# Mutations at the interface of a minibinder and a carboxymuconolactone decarboxylase-like protein

The starting design was a helical minibinder of 72 residues, which lay with its first helix against the target, a carboxymuconolactone decarboxylase-like domain-containing protein. All structures and binding outcomes described here were computed, not measured.

Target sequence: MMEKRVDYGLVSPNGIRSLRDLETYLHGSNLEPALLELVKLRASILNGCAFCIDMHSKEARARGEMEQRLYALAAWREAPFFSERESAALAWTDAITRIDEGVSDALYENVRRYFEEKELVDLTLAVVAINAWNRLAIAFRTPAGSYRPDLDR

Starting design: NGGRPLTPAERRHLDELVLYFVDLLKDPVVPDDERRRAARAVVELMSDADFDAFRAKFGERAADRLRRYARQ

Predicted starting complex, target first:
């Protein structure tokens, strides 16, 4: 493991709270929690964020997600495991994460078949949010492996 | 912190960390390690009077959780 850098939540708590507020909004949105976990895990795979991959695979599994679907996210286009709505969300996730390749009219028209305008903006915000977390974790070398979904409530 | 007065910058930072920790207590999916690290950072800066003010403002349960997380 590379040595951890700055503990960004402790160094800039108000900044990180703003990002957490976005997560709170998304948690209360109409988007399915299972879909959000697929989106988060897919973006984390694309960005190579080991901390986020560990966290979101554990969260998805705790929610009842099938292991084989999580393994297949690395090559979701070739896998028969995802619904049309899920596939549209994953394609959108790829495009927003790899934003330098653009977001074509064809991609937009297809995703609109499965997501209403508010849902699509919220889906886009979810992709933006996980990309922000990926970048923070990678830049500051947050270690993977210690996350446990069994939480103190 | 043994009662040493905080600078204005340190006071502001403590106030921010307190709100951050309280937010972590409210969030059901936060990793315990994140709560522990935040609690330790808060307690490191607090005087006894600051802890009493925290307990008065956020309640006994939050104050107990602050101490519990800070010890681990």

Along that helix, His13, Glu16, Leu17 and Tyr20 surrounded target Pro13. His13 hydrogen-bonded to the backbone of target Leu10, and Glu16 to target Asn14. Further along, Asp23 and the loop residue Asp27 formed salt bridges with target Arg17 and Arg20, respectively, while Pro31 rested on target Tyr147. From the second helix, Arg37 paired with target Asp7 and Ala41 met target Leu10.

Each mutant was made from the best binder so far, called the template, and compared with it.

## Leu19 to Phe and Tyr69 to Val

Mutating Leu19 to Phe and Tyr69 to Val left predicted affinity about the same, and the template was kept. Leu19 had lain against target Arg17, which the phenylalanine only grazed, so close packing here seemed to matter little. Neither residue at position 69 engaged the target consistently.

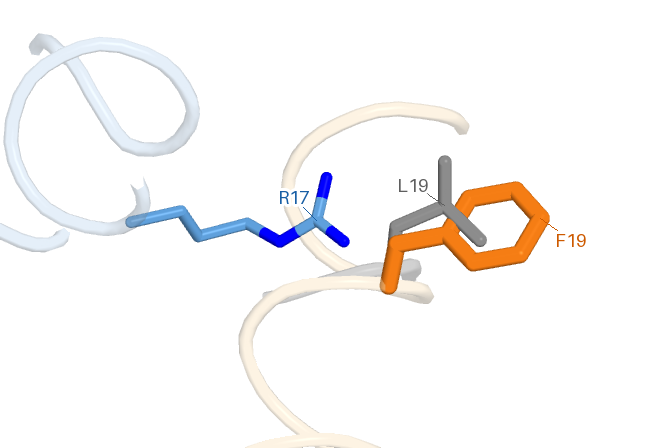
Leu19 to Phe beside target Arg17, with the old side chain in gray, the new one in orange and the target residue in blue. Each close-up shows one of several predicted models, with close polar atoms joined by dashes; a bond that most other predictions lack is treated as absent in the text.

## Glu16 to Arg and Arg61 to Met

The mutant carrying Glu16 to Arg and Arg61 to Met was a far poorer predicted binder. It could not be placed reliably on the target. Arg61 had lacked a stable partner, so the likelier cause was replacing Glu16, which fitted against target Pro13 and Asn14, with a longer, oppositely charged residue.

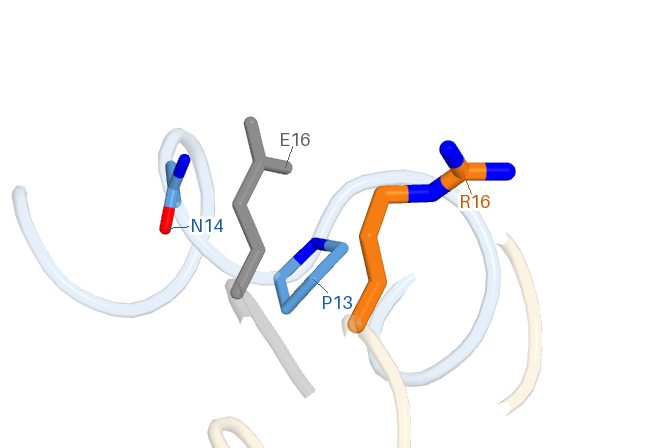
Glu16 to Arg, with target Pro13 and Asn14.

## Glu16 to Asp and Arg37 to Trp

Predicted affinity was much lower with Glu16 to Asp and Arg37 to Trp, and no dependable complex emerged. Aspartate kept the charge but may have been too short to reach target Asn14, while tryptophan could not replace the salt bridge to target Asp7. Either loss could have been responsible.

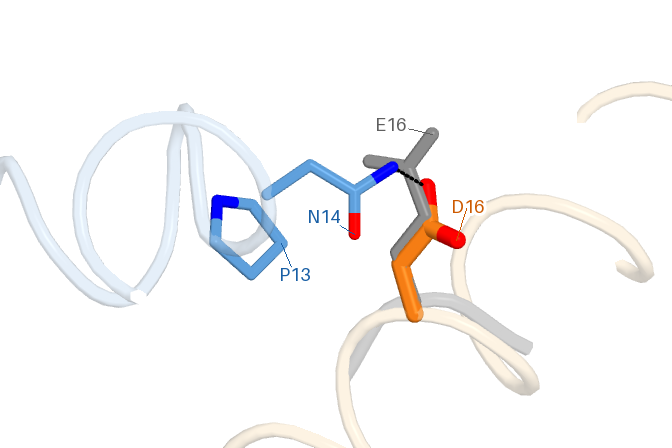
Glu16 to Asp, with target Pro13 and Asn14.

## Gly2 to Lys, Arg11 to Gln and Asp23 to Ser

Together, Gly2 to Lys, Arg11 to Gln and Asp23 to Ser made little difference to predicted affinity and were not retained. Positions 2 and 11 lay outside the interface. Ser23 still touched target Arg17, giving up the salt bridge but also removing a negative charge near target Asp21, effects that may have cancelled. Elsewhere, Pro31 gained contact with target Met55 and His13 lost contact with target Val11.

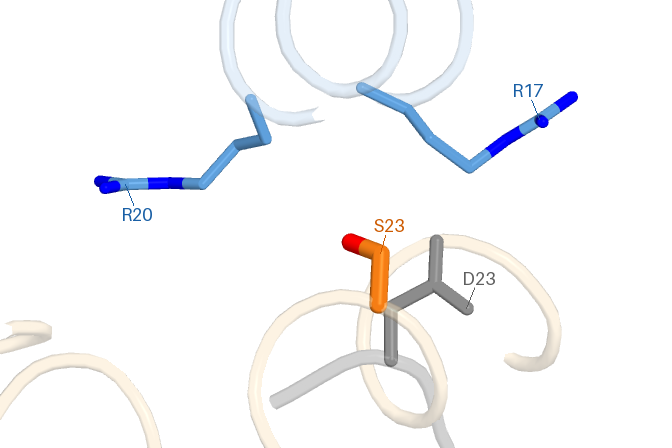
Asp23 to Ser, with target Arg17 and Arg20.

## Pro28 to Arg and Asp32 to His

Pro28 to Arg with Asp32 to His gave a better predicted binder, which became the template. Where proline had only brushed target Arg153, Arg28 lay against it, despite the like charges of that residue and target Arg63. His32 lightly touched target Arg148, and the binder's Arg35 gained a salt bridge to target Asp150. Closer engagement of the target's C-terminal loop plausibly explained the gain, although neither mutation was tested alone.

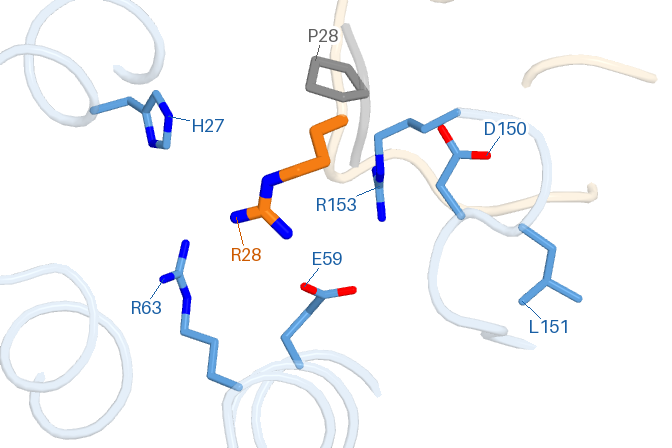
Pro28 to Arg among target residues including Glu59, Arg63, Asp150 and Arg153.

## Glu16 to Lys, Leu19 to Phe and Tyr20 to Phe

The combination of Glu16 to Lys, Leu19 to Phe and Tyr20 to Phe was expected to reduce affinity greatly, and its binding mode was uncertain. Phe19 had been tolerated earlier, which pointed to the charge reversal beside target Asn14 or to the loss of the hydroxyl from Tyr20, a residue that had spanned target Gly9, Pro13, Ile16 and Arg17.

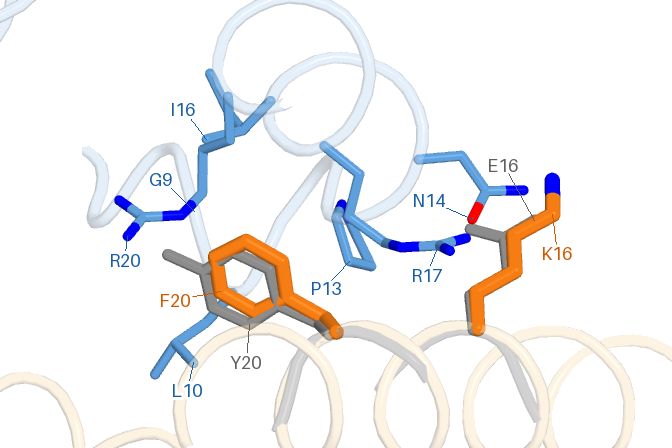
Tyr20 to Phe and Glu16 to Lys, overlaid on the template's pose near target Gly9, Pro13, Asn14, Ile16 and Arg17.

## Asp23 to Trp and Tyr69 to Ala

With Asp23 to Trp and Tyr69 to Ala, predicted affinity fell steeply, and the mutant found no convincing position on the target. Asp23 had paired with target Arg17, whereas Tyr69 had scarcely reached target Asp152. Since serine had been tolerated at position 23, the bulk of tryptophan was a likelier cause than the lost charge, though Ala69 may have contributed.

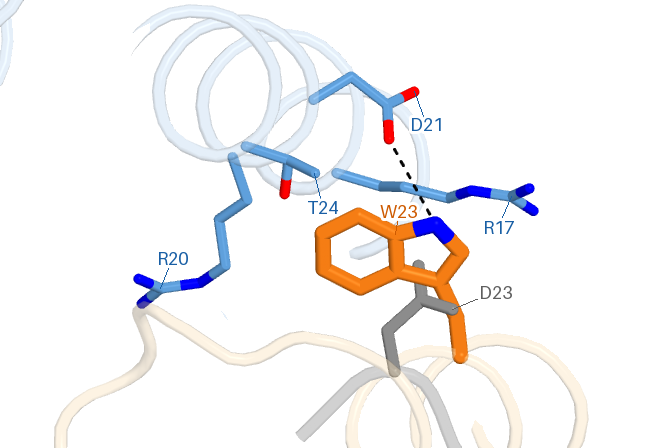
Asp23 to Trp, with target Arg17, Arg20, Asp21 and Thr24.

## Arg35 to Trp, Ala38 to Glu and Ala41 to Ser

A much poorer predicted binder resulted from Arg35 to Trp, Ala38 to Glu and Ala41 to Ser. Its placement was unreliable, leaving only the old contacts as a guide. The mutations removed the charge that paired with target Asp150 and put polar groups where the alanines had bordered the hydrophobic target Leu10, both plausible penalties.

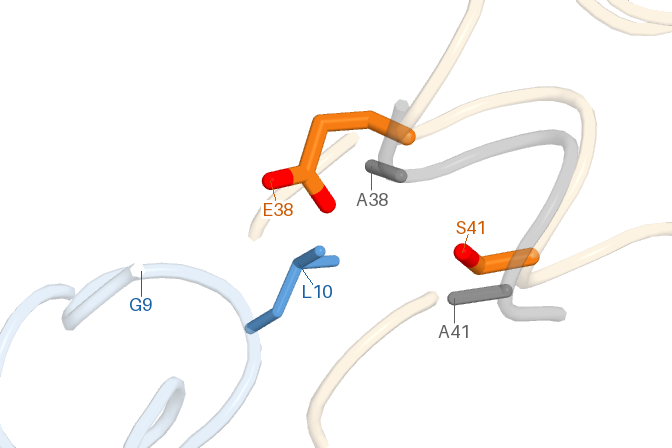
Ala38 to Glu and Ala41 to Ser, with target Gly9 and Leu10.

## Val29 to Trp, Glu34 to Leu and Arg35 to Lys

Predicted affinity was much higher with Val29 to Trp, Glu34 to Leu and Arg35 to Lys, and this mutant became the template. Val29 had contacted only target Glu59. Trp29 extended across target Glu59, Ala62, Arg63 and Pro149 and made a backbone hydrogen bond with target Tyr147, suggesting that a broad ring suited the space between the target's helix and terminal loop. Lys35 preserved the salt bridge to target Asp150, and Leu34 gave up a marginal contact with target Arg20.

Nearby, Arg28 gained a backbone hydrogen bond to target Asp150, which His32 also now touched. Asp23 switched its salt bridge from target Arg17 to target Arg20, against which Asp27 no longer packed. Trp29 was the most visible contributor, but its effect was not isolated.

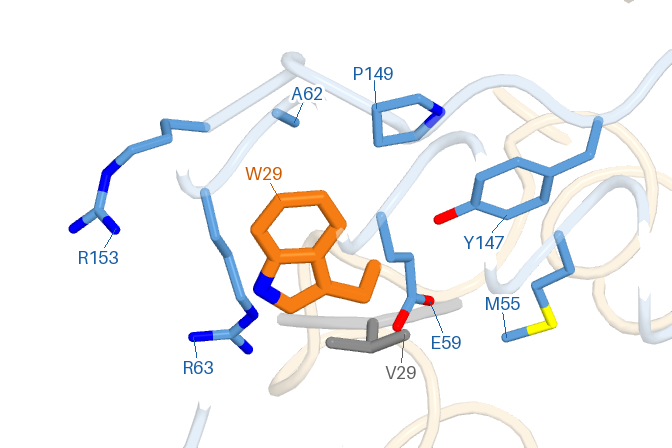
Val29 to Trp among target residues including Glu59, Ala62, Arg63, Tyr147 and Pro149.

## Arg28 to Tyr, Pro31 to Phe and Tyr69 to Asn

Changing Arg28 to Tyr, Pro31 to Phe and Tyr69 to Asn produced a poorer predicted binder. The hydrogen bonds from Arg28 and Tyr69 to target Asp150 disappeared, and Trp29 exchanged target Ala62, Arg63 and Tyr147 for target Glu23. New contacts from Tyr28 to target His27 and from Phe31 to target Met55 apparently did not compensate.

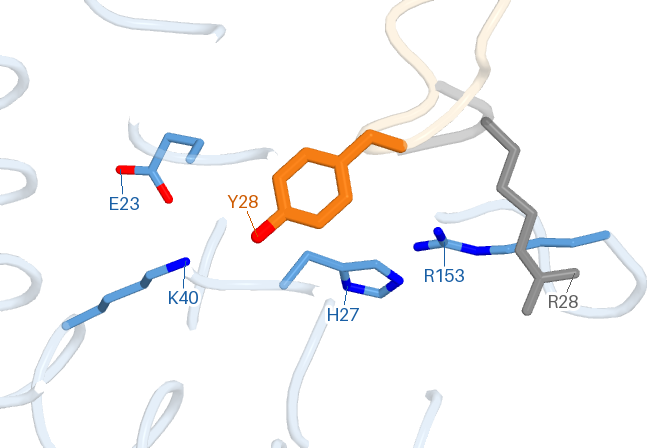
Arg28 to Tyr, with the template overlaid on the mutant's pose near target Glu23, His27, Lys40 and Arg153.

## Glu16 to Met, Arg28 to Met and Arg37 to Lys

Glu16 to Met, Arg28 to Met and Arg37 to Lys were together expected to reduce affinity sharply. No trustworthy arrangement was obtained. Met16 lacked the carboxylate that had bonded to target Asn14, and the shorter Lys37 may have paired less well with target Asp7. Arg28 had bonded through its backbone, so the cost of replacing its side chain was less clear.

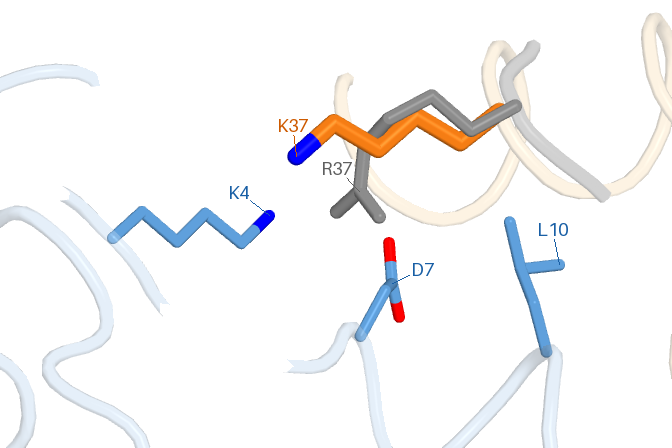
Arg37 to Lys, with target Lys4, Asp7 and Leu10.

## His13 to Ala, Asp27 to Lys and Trp29 to Tyr

The mutant with His13 to Ala, Asp27 to Lys and Trp29 to Tyr had far lower predicted affinity and no well-defined orientation. Each mutation offered a possible reason. Alanine removed the side chain that bonded to the backbone of target Leu10, lysine put a like charge opposite target Arg20, and tyrosine offered a smaller ring to the surface around target Ala62 and Pro149.

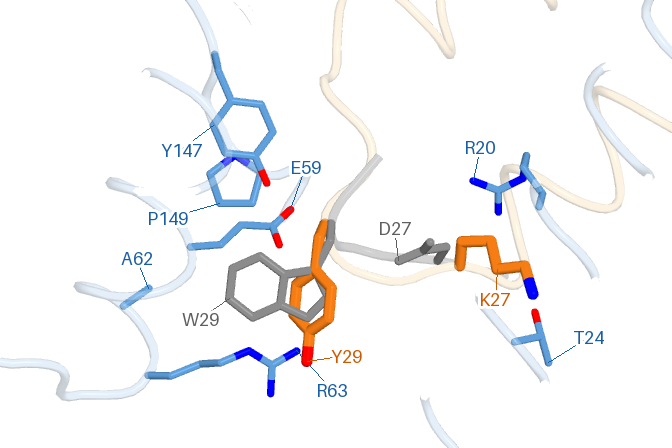
Trp29 to Tyr and Asp27 to Lys, overlaid on the template's pose near target Arg20, Glu59, Ala62, Arg63, Tyr147 and Pro149.

## Leu19 to Val, Asp23 to Ser and Lys35 to Phe

Leu19 to Val, Asp23 to Ser and Lys35 to Phe made a far poorer predicted binder. Val19 and Ser23 both touched target Arg17, and Phe35 met target Arg153, but the salt bridges from position 23 to target Arg20 and from position 35 to target Asp150 were gone. Arg28 also lost its bond to target Asp150, and Trp29 parted from target Ala62 and Tyr147 while gaining target His27. The earlier tolerance of Ser23 cast suspicion on Phe35, although Asp23 had since changed partners and may have become more important.

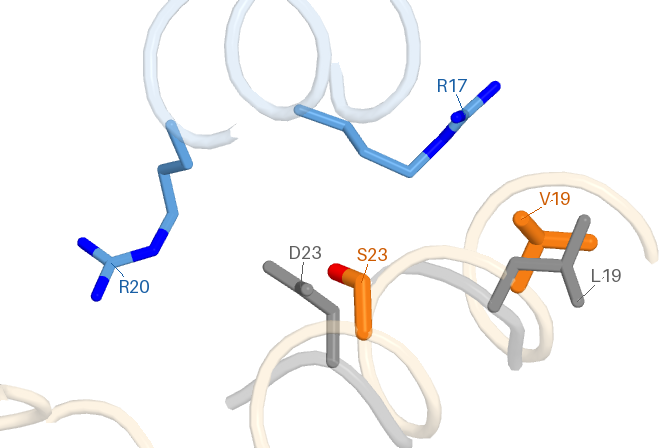
Asp23 to Ser and Leu19 to Val, with target Arg17 and Arg20.

## Arg55 to Val and Phe58 to His

Predicted affinity was essentially unchanged by Arg55 to Val and Phe58 to His, so the template stood. This was consistent with their location in the third helix, where neither the old nor the new residues held any lasting contact with the target.

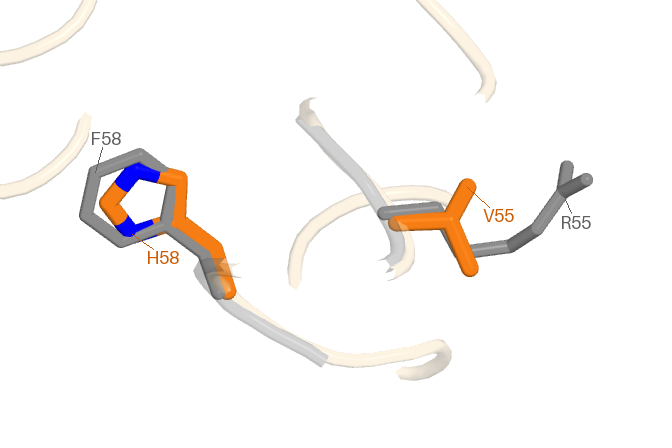
Arg55 to Val and Phe58 to His, with no target residue near enough to be drawn.

## Val42 to Ile and Tyr69 to Leu

The pair Val42 to Ile and Tyr69 to Leu was expected to enhance affinity and was carried forward. Neither new residue engaged the target steadily; indeed, the hydrogen bond from Tyr69 to target Asp150 was lost, as was the contact of Ala41 with target Leu10. However, Pro31, His32 and Arg65 gained packing against target Met55, Arg148 and Asp152, respectively. Direct contacts at the mutated sites did not explain the result, which may have reflected repacking within the binder.

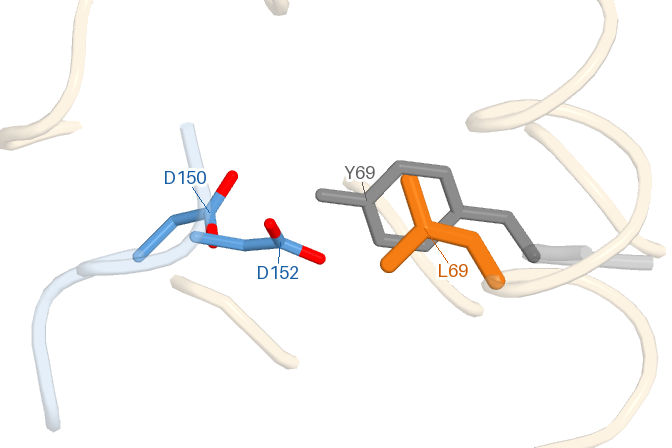
Tyr69 to Leu, with target Asp150 and Asp152.

## Arg37 to Phe, Ala38 to Ile and Arg61 to Gln

With Arg37 to Phe, Ala38 to Ile and Arg61 to Gln, predicted affinity was far lower, and the complex could not be modelled with confidence. Phenylalanine could not form the salt bridge to target Asp7, and isoleucine may have crowded target Leu10. In this template Arg61 had hydrogen-bonded to the backbone of target Arg153, so its replacement may also have mattered.

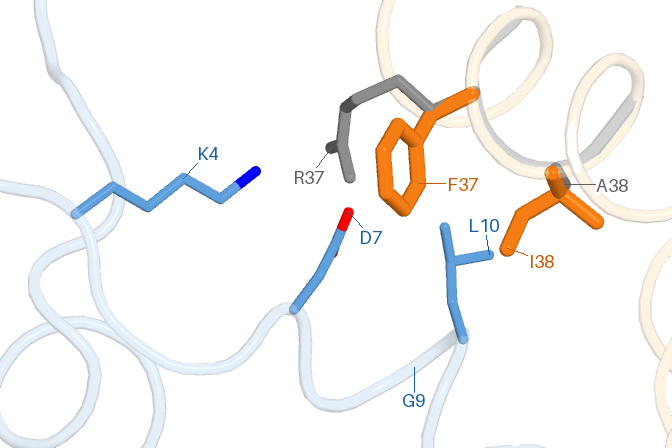
Arg37 to Phe and Ala38 to Ile, overlaid on the template's pose near target Lys4, Asp7, Gly9 and Leu10.

## The final design and the target's preferences

The best design combined Pro28 to Arg, Val29 to Trp, Asp32 to His, Glu34 to Leu, Arg35 to Lys, Val42 to Ile and Tyr69 to Leu. It was a far better predicted binder than the starting design, with a confidently modelled interface.

Final design: NGGRPLTPAERRHLDELVLYFVDLLKDRWVPHDLKRRAARAIVELMSDADFDAFRAKFGERAADRLRRLARQ

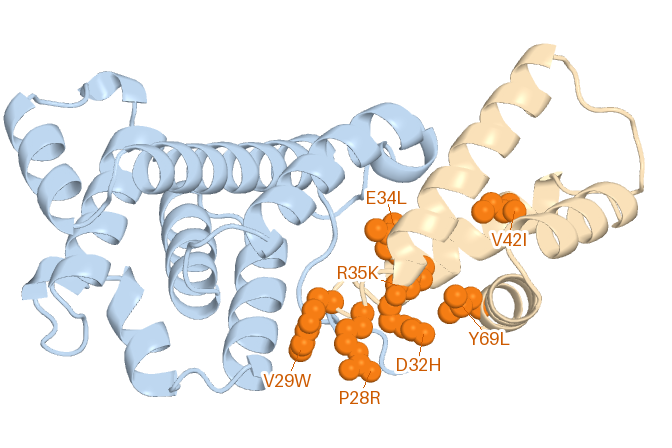
The final complex, with the target in pale blue, the binder in pale orange and side chains that differ from the start as orange spheres.

The predictions favored keeping the original helical face: His13 and Glu16 for hydrogen bonds, Leu17 and Tyr20 for packing around target Pro13, and acidic residues at 23 and 27 opposite target Arg20. They also favored Arg37 opposite target Asp7. The gains accompanied a closer hold on the target's C-terminal loop, with the large aromatic Trp29 between that loop and the neighboring target helix, Arg28 and His32 bonding through their backbones, and the basic Lys35, Arg65 and Arg68 facing target Asp150 and Asp152. Aliphatic residues at 42 and 69 were favored as a pair, without direct contact.

The predictions disfavored every mutant that replaced Glu16 or Arg37, as well as those with an aromatic residue at 35, tryptophan at 23, lysine at 27 or a larger side chain at 38. Because the mutations always came in groups, these preferences for individual positions remained inferences.